Antibody Mutations at an Acidic Helix of a Bacterial Glucan-Branching Enzyme

A phenylalanine stands out on one helix of this target, nonpolar and aromatic in a row crowded with glutamates and aspartates. The target is a bacterial 1,4-alpha-glucan branching enzyme, or perhaps one domain of it. The binder is an antibody Fv, changed one step at a time. Structures and outcomes alike are computed, not measured: each effect comes from comparing how a prediction model rates the interfaces.

Target: MATKTKHTSQTTTDHEEIRKWAEERGAKPACVRGTGAKHDVGMLRLDFPGYTGEDKLEPISWEDWFEKFDERKLALVYQEQTADGEKSNFNKLISRED
Starting binder, heavy then light chain: VH: DVQLQESGPSLVKPSQTLSLTCSVTGDAIRVGYISWIRKFPGNRLEYMGYVFKTGHTNYNPSLKSRISITRDTSKNQYYLDLNSVTTEDTATYYCANQARGYWGQGTLVTVSA VL: DIVLTQSPATLSVTPGNSVSLSCRASQSIDKMLHWYQQKSHESPRLLIKYTNRRLSGIPSRFRGRGRGTRFRLSINSVETEDFGMYFCQQLEQLPYTFGGGTKLEIK

Here is the predicted structure of the unmutated complex.
């Protein structure tokens, strides 16, 4: 795989790439509490250390996370580093189909 | 709803390869991955590994040298191959989508000379 | 591997009474624990995901709690249909190991 510029955004649908990127930053797969159903874990999130957002996050397995990720045809936009060379936690889930 | 059904031989000789099929029927689009789990005599459950429709796999390290889990998405079928079996591989084998709670009925495979 | 220890191995109860089943993990698994019921000659039935998320169709008398290394499944007012094996499973890291089970039987 060609090396990409570390301070620009990258887009991926690869499960191993996403898991490794997230785990290197201590992030855990999660969903927003109260947004799920019988067979639906809810709105997907990555739960980083020090999270202080208003949404309450529930931990889920990577398998549940990726099953919904693929079912909803999502992609992860992420950065390896900030412009200053520090690890970036920037990420955004987008639709593969726009 | 979704139905899972295991199929394959019920008797396998030591040193052979155990090969099983999991057929997914019904609303199969909701099933994004299949796990294989086996239950030994004495009620011990062992997680064997999984495969996603995308082809991504993960295996129990204790089985890594002998196991292959594959799929054919056009047939909605998932496969378990376990090489070099011994009598210790005698178990009831299940395919499952644990995320959604779908399990097959299980198939007993006996490994005997 | 993460070891899950279920206790007691067997639990005898009169229908109508309440019980609590224990699952202890050898290291923290946060809330990453599922509970299953398995009756004789049946496949495991997923009751509760992620410690306390009861699946649709599972009676409200089943309740899960815990975090970290200690987890419990409570069954209030046990009914005759509840007898069978109960297993916990951790989903924190592969392999997703199971506990040894608790047999719930009529007293």
């Amino acid at each position: 795989m060609a090396t990409k510029t570390k301070h620009t955004s990258q887009t991926t649908t690869d499960h191993e790439e996403i898991r490794k990127w997230a785990e290197e930053r201590g992030a855990k797969p999660a969903c927003v509490r109260g947004t799920g159903a019988k067979h639906d874990v809810g709105m997907l999130r990555l739960d980083f250390p020090g999270y202080t957002g208003e949404d309450k996050l529930e931990p889920i397995s990577w398998e549940d996370w990726f099953e919904k990720f693929d079912e909803r045809k999502l992609a992860l936009v992420y950065q390896e580093q900030t412009a200053d060379g520090e690890k970036s936690n920037f990420n955004k889930l987008i639709s593969r189909e726009d | 709803d979704v139905q899972l059904q295991e199929s394959g031989p019920s008797l396998v000789k030591p040193s052979q390869t155990l090969s099983l099929t999991c057929s997914v029927t019904g609303d199969a689009i909701r099933v994004g991955y299949i796990s294989w789990i086996r239950k030994f005599p004495g009620n011990r459950l062992e997680y064997m590994g999984y495969v996603f429709k995308t082809g991504h796999t993960n295996y129990n390290p204790s089985l890594k040298s002998r196991i292959s889990i594959t799929r054919d998405t056009s047939k909605n079928q998932y496969y378990l191959d376990l090489n070099s079996v011994t009598t210790e591989d005698t178990a009831t084998y299940y395919c499952a989508n644990q995320a959604r709670g779908y399990w097959g009925q299980g198939t007993l495979v006996t490994v005997s000379a | 591997d993460i070891v899950l220890t279920q206790s007691p191995a067997t639990l005898s109860v009169t229908p109508g009474n309440s019980v609590s089943l224990s699952c202890r993990a050898s290291q923290s698994i946060d809330k990453m624990l599922h509970w299953y019921q398995q009756k004789s000659h049946e496949s495991p039935r997923l009751l509760i995901k992620y410690t306390n998320r009861r699946l649709s169709g599972i009676p409200s008398r089943f309740r899960g709690r815990g975090r970290g290394t200690r987890f419990r499944l409570s069954i209030n007012s046990v009914e005759t249909e509840d007898f069978g094996m109960y297993f916990c499973q951790q989903l924190e890291q592969l392999p997703y190991t199971f506990g040894g089970g608790t047999k719930l039987e009529i007293k």

Binder residues carry H: (heavy) or L: (light); target residues carry no prefix. Numbers run sequentially along each chain. The phenylalanine is Phe66, with Glu63, Glu67, Asp70 and Glu71 nearby. In the starting model, H:Phe52 covers Phe66 while H:Arg100 forms salt bridges with Glu67 and Glu71. The light chain reaches Pro59, Ile60 and Ser61. The starting binder is the first reference.

1. What happens when H:arginine 100 to asparagine is joined by L:tyrosine 50 to arginine? H:Arg100, in the third heavy loop, pairs with Glu67 and Glu71 and hydrogen-bonds to His39. L:Tyr50, in the second light loop, leans on Ile60, Ser61 and Asp64 and hydrogen-bonds to the last two. The double mutant is expected to be a much weaker binder, so the reference stays. The model cannot place either new side chain reliably, so contacts offer no explanation. One inference is that asparagine, being uncharged, cannot replace the arginine's salt bridges.

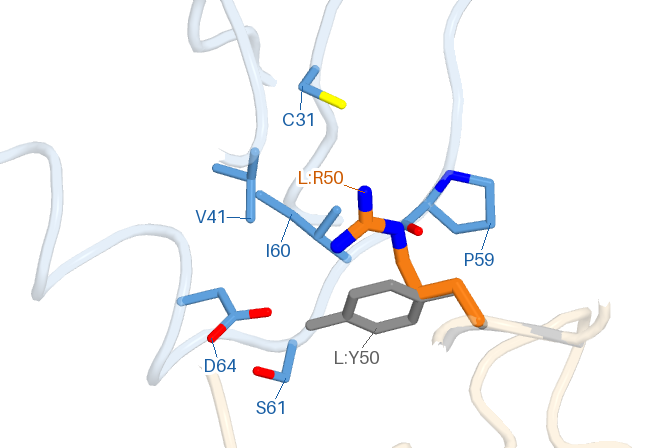
L:tyrosine 50 to arginine, with the old side chain gray, the new one orange and target residues Pro59, Ile60, Ser61 and Asp64 among those in blue. Throughout, dashed lines are the polar contacts of just the one model drawn; the discussion ignores those that don't recur across predictions.

2. Can two positions at the edge of the contact do more? The mutations are H:asparagine 58 to arginine, in the second heavy loop, and L:lysine 31 to isoleucine, in the first light loop. The asparagine has no steady target contact, and the lysine only grazes Pro59. Together they are computed to be favorable, and this pair becomes the reference. H:Arg58 now lies against Arg19 despite the like charges, and L:Ile31 rests on Pro59. Nonpolar isoleucine probably suits proline better than lysine does, but the pair does not show which mutation matters.

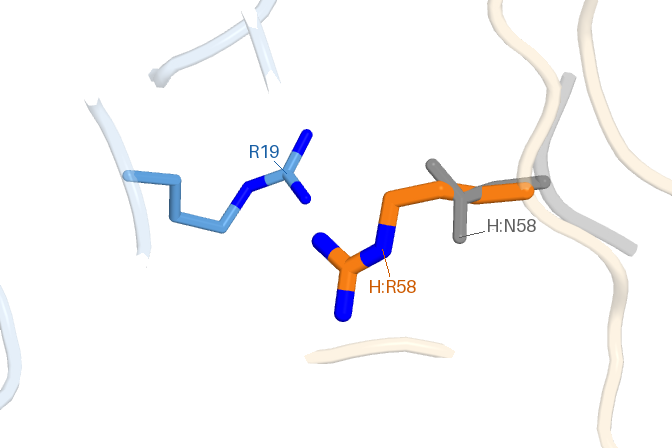
H:asparagine 58 to arginine, beside target residue Arg19.

3. Does a single hydroxyl matter at the center, in H:phenylalanine 52 to tyrosine? The phenylalanine, in the second heavy loop, covers His15, Glu63, Phe66 and Glu67. The tyrosine is expected to be a weaker binder, and the reference is unchanged. It still covers His15 and Phe66 and gains a hydrogen bond to the backbone of Glu63. That bond does not seem to repay the cost of a polar group where phenylalanine sat.

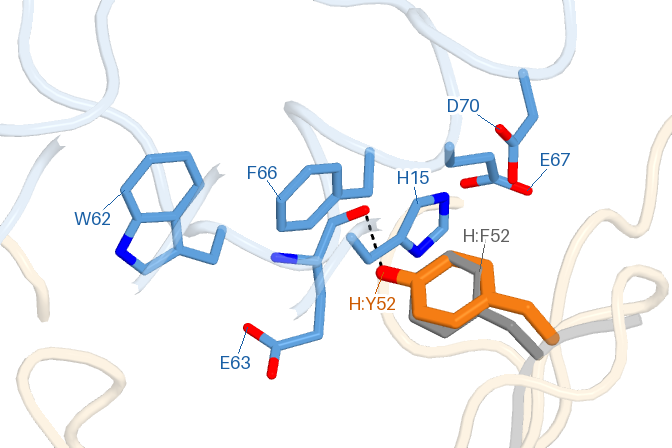
H:phenylalanine 52 to tyrosine, near target residues His15, Glu63, Phe66 and Glu67.

4. If position 100 turns nonpolar, with H:arginine 100 to isoleucine alongside L:tyrosine 50 to arginine, does the interface hold? The old arginine bridges Glu67 and Glu71; the old tyrosine touches Ile60 and Asp64 and hydrogen-bonds to Ser61 and Asp64. This pair is computed to be unfavorable and is not carried forward. H:Ile100 has no steady contact, while L:Arg50 forms salt bridges with Glu58 and Asp64. Isoleucine has no charge to answer the two glutamates, a likely part of the loss, though the effects cannot be separated.

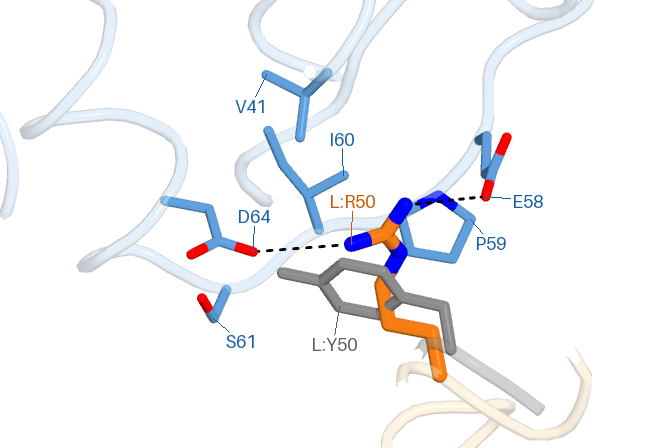
L:tyrosine 50 to arginine, near target residues Glu58, Ile60, Ser61 and Asp64.

5. What if the central aromatic becomes an amide, H:phenylalanine 52 to glutamine, again with L:tyrosine 50 to arginine? The phenylalanine spans His15 to Glu67 on the target, and the tyrosine holds Ser61 and Asp64. A much weaker binder is expected, and the reference stands. Neither new side chain is placed reliably. Glutamine is polar and not aromatic, so it probably covers Phe66 poorly, but the second mutation may share the blame.

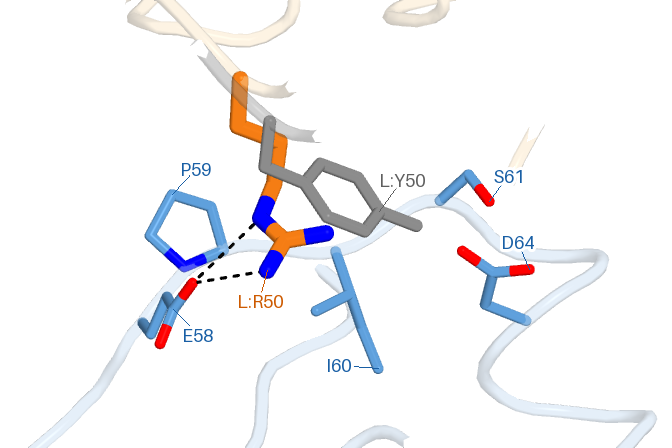
L:tyrosine 50 to arginine, near target residues Pro59, Ile60, Ser61 and Asp64.

6. Can a residue with no side chain gain by growing one? Here H:glycine 32 to leucine, in the first heavy loop, comes with L:leucine 91 to valine, in the third light loop. The glycine's backbone hydrogen-bonds to Glu67; L:Leu91 only brushes Ser61. The pair is expected to be a stronger binder and becomes the reference. H:Leu32 lies against Glu67 and Glu71, while L:Val91 brushes Ser61 as before. Hydrogen bonds from H:Asn97 to Glu67 and from H:Arg100 to His39 disappear. The leucine's added bulk may outweigh them, though the pair was not split.

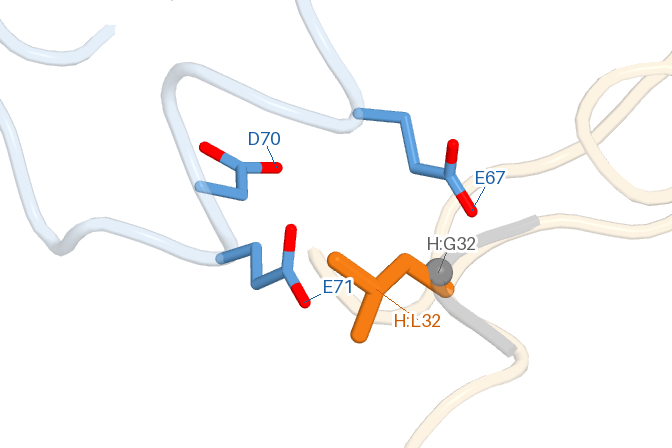
H:glycine 32 to leucine, near target residues Glu67, Asp70 and Glu71.

7. Would more positive charge help against this acidic helix? The mutations are H:tyrosine 50 to arginine, in the second heavy loop, and L:isoleucine 31 to arginine. The tyrosine rests on Glu63 and the isoleucine on Pro59. Together they are computed to be neutral, so the reference stays. H:Arg50 keeps its contact and adds a salt bridge with Glu63, whereas L:Arg31 has no steady contact. The gain in charge pairing may offset the lost proline contact.

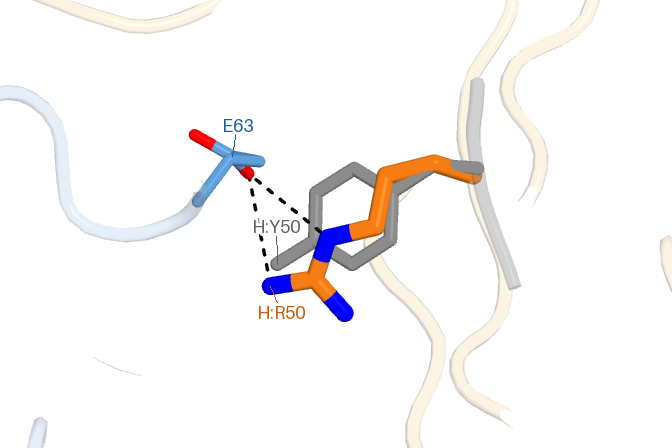
H:tyrosine 50 to arginine, beside target residue Glu63.

8. How much do the side chains at H:58 and L:31 matter when both are cut short, with H:arginine 58 to serine and L:isoleucine 31 to alanine? The first lies along Arg19, the second on Pro59. The result is computed to be strongly unfavorable, and the reference holds. Both contacts vanish, and H:Phe52 loses its touch on Glu63, though H:Tyr47 gains a hydrogen bond there. The new side chains are probably too small to reach, but their separate costs are unknown.

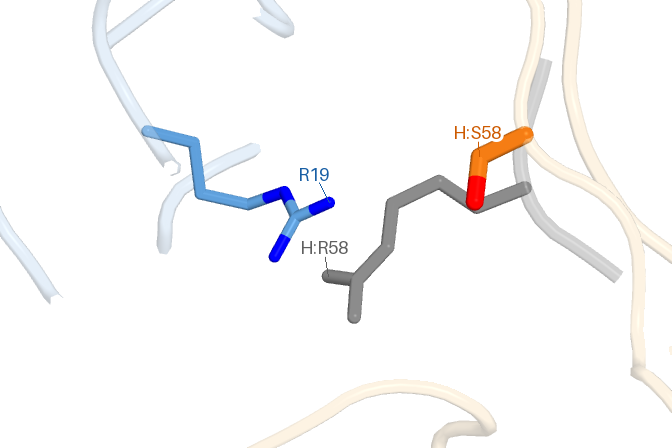
H:arginine 58 to serine, beside target residue Arg19.

9. Are gentler substitutions tolerated, such as H:phenylalanine 52 to tyrosine with H:arginine 58 to lysine? The old pair covers the Phe66 region and Arg19. Even so, a much weaker binder is expected, leaving the reference in place. H:Tyr52 keeps every old contact and adds a hydrogen bond to the backbone of Glu63; H:Lys58 forms a salt bridge with Glu16 instead of meeting Arg19. H:Tyr33 loses its contact with Glu63. These changes do not explain so large a drop.

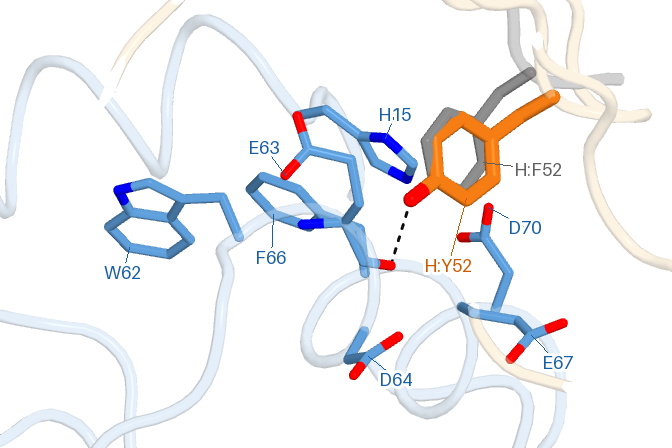
H:phenylalanine 52 to tyrosine, near target residues His15, Glu63, Phe66 and Glu67.

10. Does the rim care about its side chains? H:histidine 56 to threonine, in the second heavy loop, joins L:leucine 55 to aspartate, in the second light loop. The histidine touches Asp14 and His15; the leucine just grazes Lys38. The pair is computed to be neutral, and the reference is kept. H:Thr56 still meets His15, L:Asp55 grazes His39, and L:Ser56 now touches Lys38. Contacts this slight at L:55 probably contribute little.

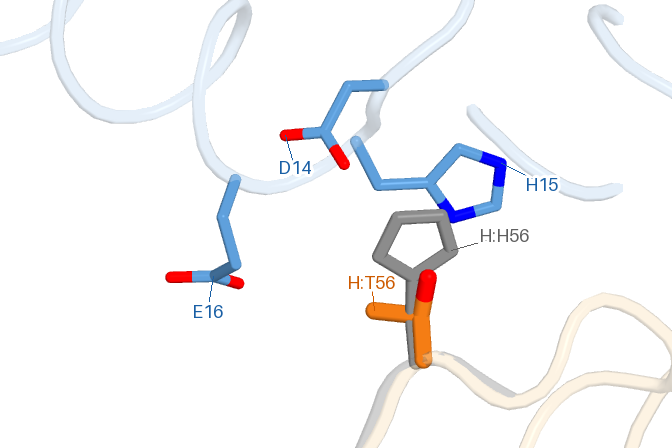
H:histidine 56 to threonine, near target residues Asp14, His15 and Glu16.

11. Could a large aromatic do better beside Arg19, with H:arginine 58 to tryptophan alone? The arginine lies along Arg19. Tryptophan is expected to be a weaker binder, so the reference remains. It scarcely meets Arg19. H:Tyr33, H:Ser35 and H:Tyr47 gain hydrogen bonds to Glu63, but H:Phe52 and L:Tyr96 each lose a contact there. Bulk and aromaticity evidently do not substitute for arginine in the model.

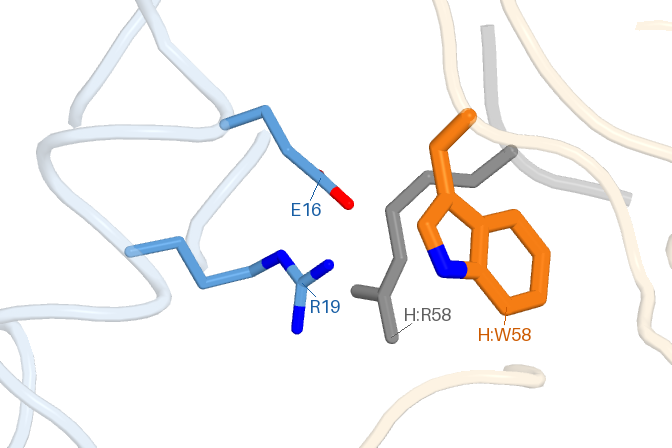
H:arginine 58 to tryptophan, near target residues Glu16 and Arg19.

12. Is a smaller nonpolar residue enough at the center, in H:phenylalanine 52 to valine with H:histidine 56 to asparagine? The phenylalanine covers His15, Glu63, Phe66 and Glu67; the histidine touches Asp14 and His15. This pair is computed to be strongly unfavorable, and the reference survives. H:Val52 only skims His15, and H:Asn56 makes only marginal contacts. Valine is probably too small to cover Phe66, although the asparagine may also contribute.

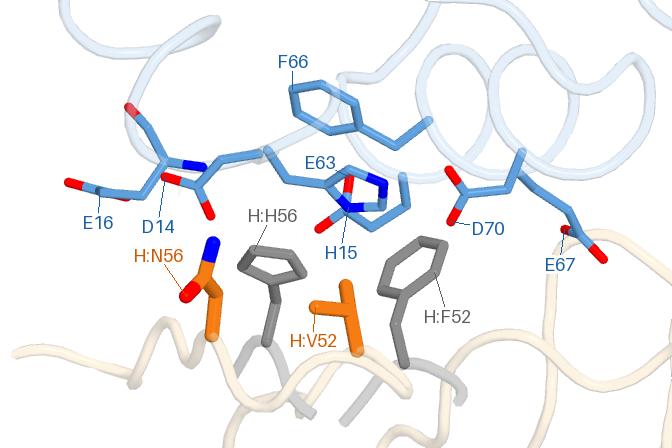
H:phenylalanine 52 to valine and H:histidine 56 to asparagine, near target residues Asp14, His15, Glu63, Phe66 and Glu67.

13. Does the shape of a nonpolar side chain matter in L:methionine 32 to leucine? The methionine, in the first light loop, rests on Pro59, Ile60 and Ser61. Leucine is expected to be a stronger binder and becomes the reference. It touches Pro59 and Ile60 but no longer Ser61. Fewer contacts do not explain the gain.

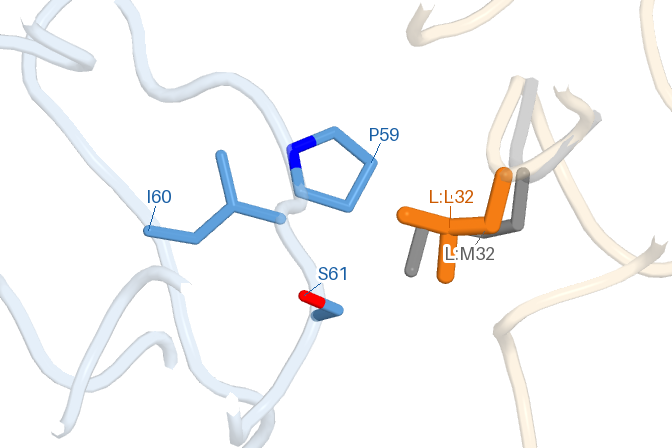
L:methionine 32 to leucine, near target residues Pro59, Ile60 and Ser61.

14. What do acids do at the light-chain rim, with L:leucine 55 to glutamate and L:glutamate 92 to aspartate? The leucine grazes His39; the glutamate, in the third light loop, forms a salt bridge with Lys28. The combination is computed to be neutral, and the reference does not change. L:Glu55 grazes Lys38 and His39, while L:Asp92 hardly reaches Lys28. Aspartate keeps the charge but is shorter, which probably costs the salt bridge.

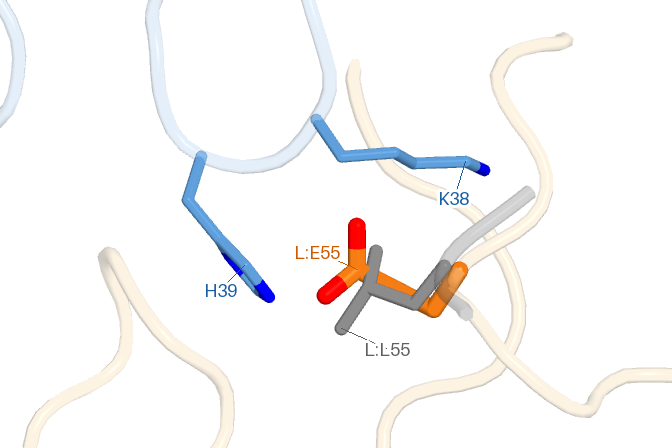
L:leucine 55 to glutamate, near target residues Lys38 and His39.

15. Will a smaller, more polar residue serve in L:leucine 32 to threonine? The leucine rests on Pro59 and Ile60. Threonine is expected to bind about equally well, so the reference is retained. It keeps Pro59 but loses Ile60, while L:Ile31 gains contact with Glu58. That new contact may balance the loss.

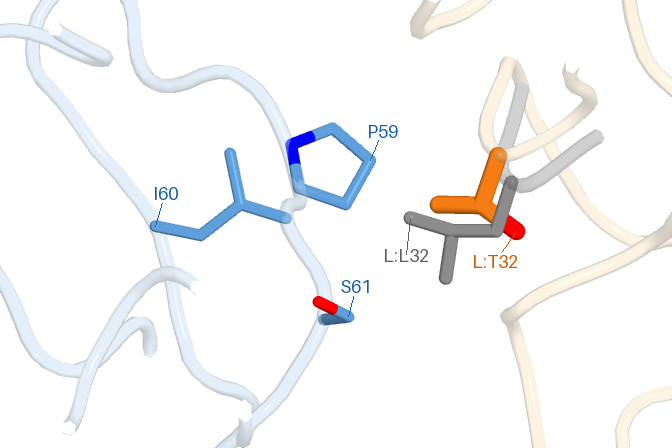
L:leucine 32 to threonine, near target residues Pro59, Ile60 and Ser61.

The final design is the reference from step 13, combining H:Arg58, L:Ile31, H:Leu32, L:Val91 and L:Leu32. It is expected to be a much stronger binder than the starting design.

Final binder, heavy then light chain: VH: DVQLQESGPSLVKPSQTLSLTCSVTGDAIRVLYISWIRKFPGNRLEYMGYVFKTGHTRYNPSLKSRISITRDTSKNQYYLDLNSVTTEDTATYYCANQARGYWGQGTLVTVSA VL: DIVLTQSPATLSVTPGNSVSLSCRASQSIDILLHWYQQKSHESPRLLIKYTNRRLSGIPSRFRGRGRGTRFRLSINSVETEDFGMYFCQQVEQLPYTFGGGTKLEIK

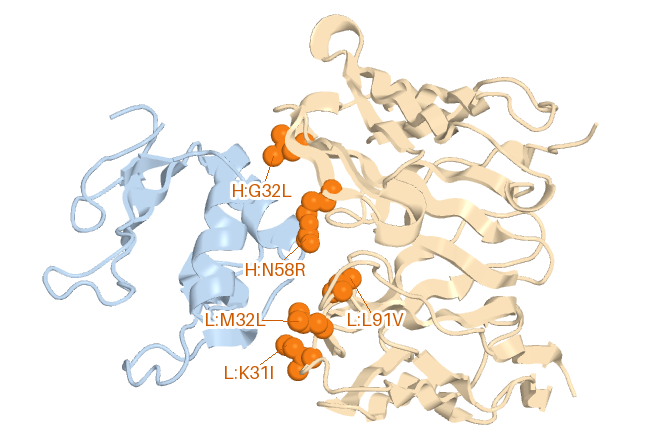
The whole final complex, target pale blue and binder pale orange, with side chains that differ from the start as orange spheres.

What does this target want from a binder? The predictions most clearly favor phenylalanine at H:52, over His15, Phe66 and Glu67: tyrosine alone weakens it, and glutamine and valine fail in pairs. They also favor arginine at H:58. Tryptophan alone is worse, and serine and lysine fail in pairs, though contact with Arg19 does not explain the preference.

Facing Glu67 and Glu71, a positive charge at H:100 looks worth keeping, as does L:Tyr50 near Ser61 and Asp64. Their evidence is tangled, because L:Tyr50 was changed only alongside H:100 or H:52. Leucine at H:32 is promising but was tested only with L:Val91.

Against Pro59 and Ile60, the predictions favor leucine over methionine at L:32, with threonine comparable. Isoleucine at L:31 fits the proline, yet arginine there was neutral alongside H:Arg50. H:56, L:55 and L:92 tolerated some paired changes. The main things to avoid are polar or undersized replacements at H:52 and the loss of arginine at H:58.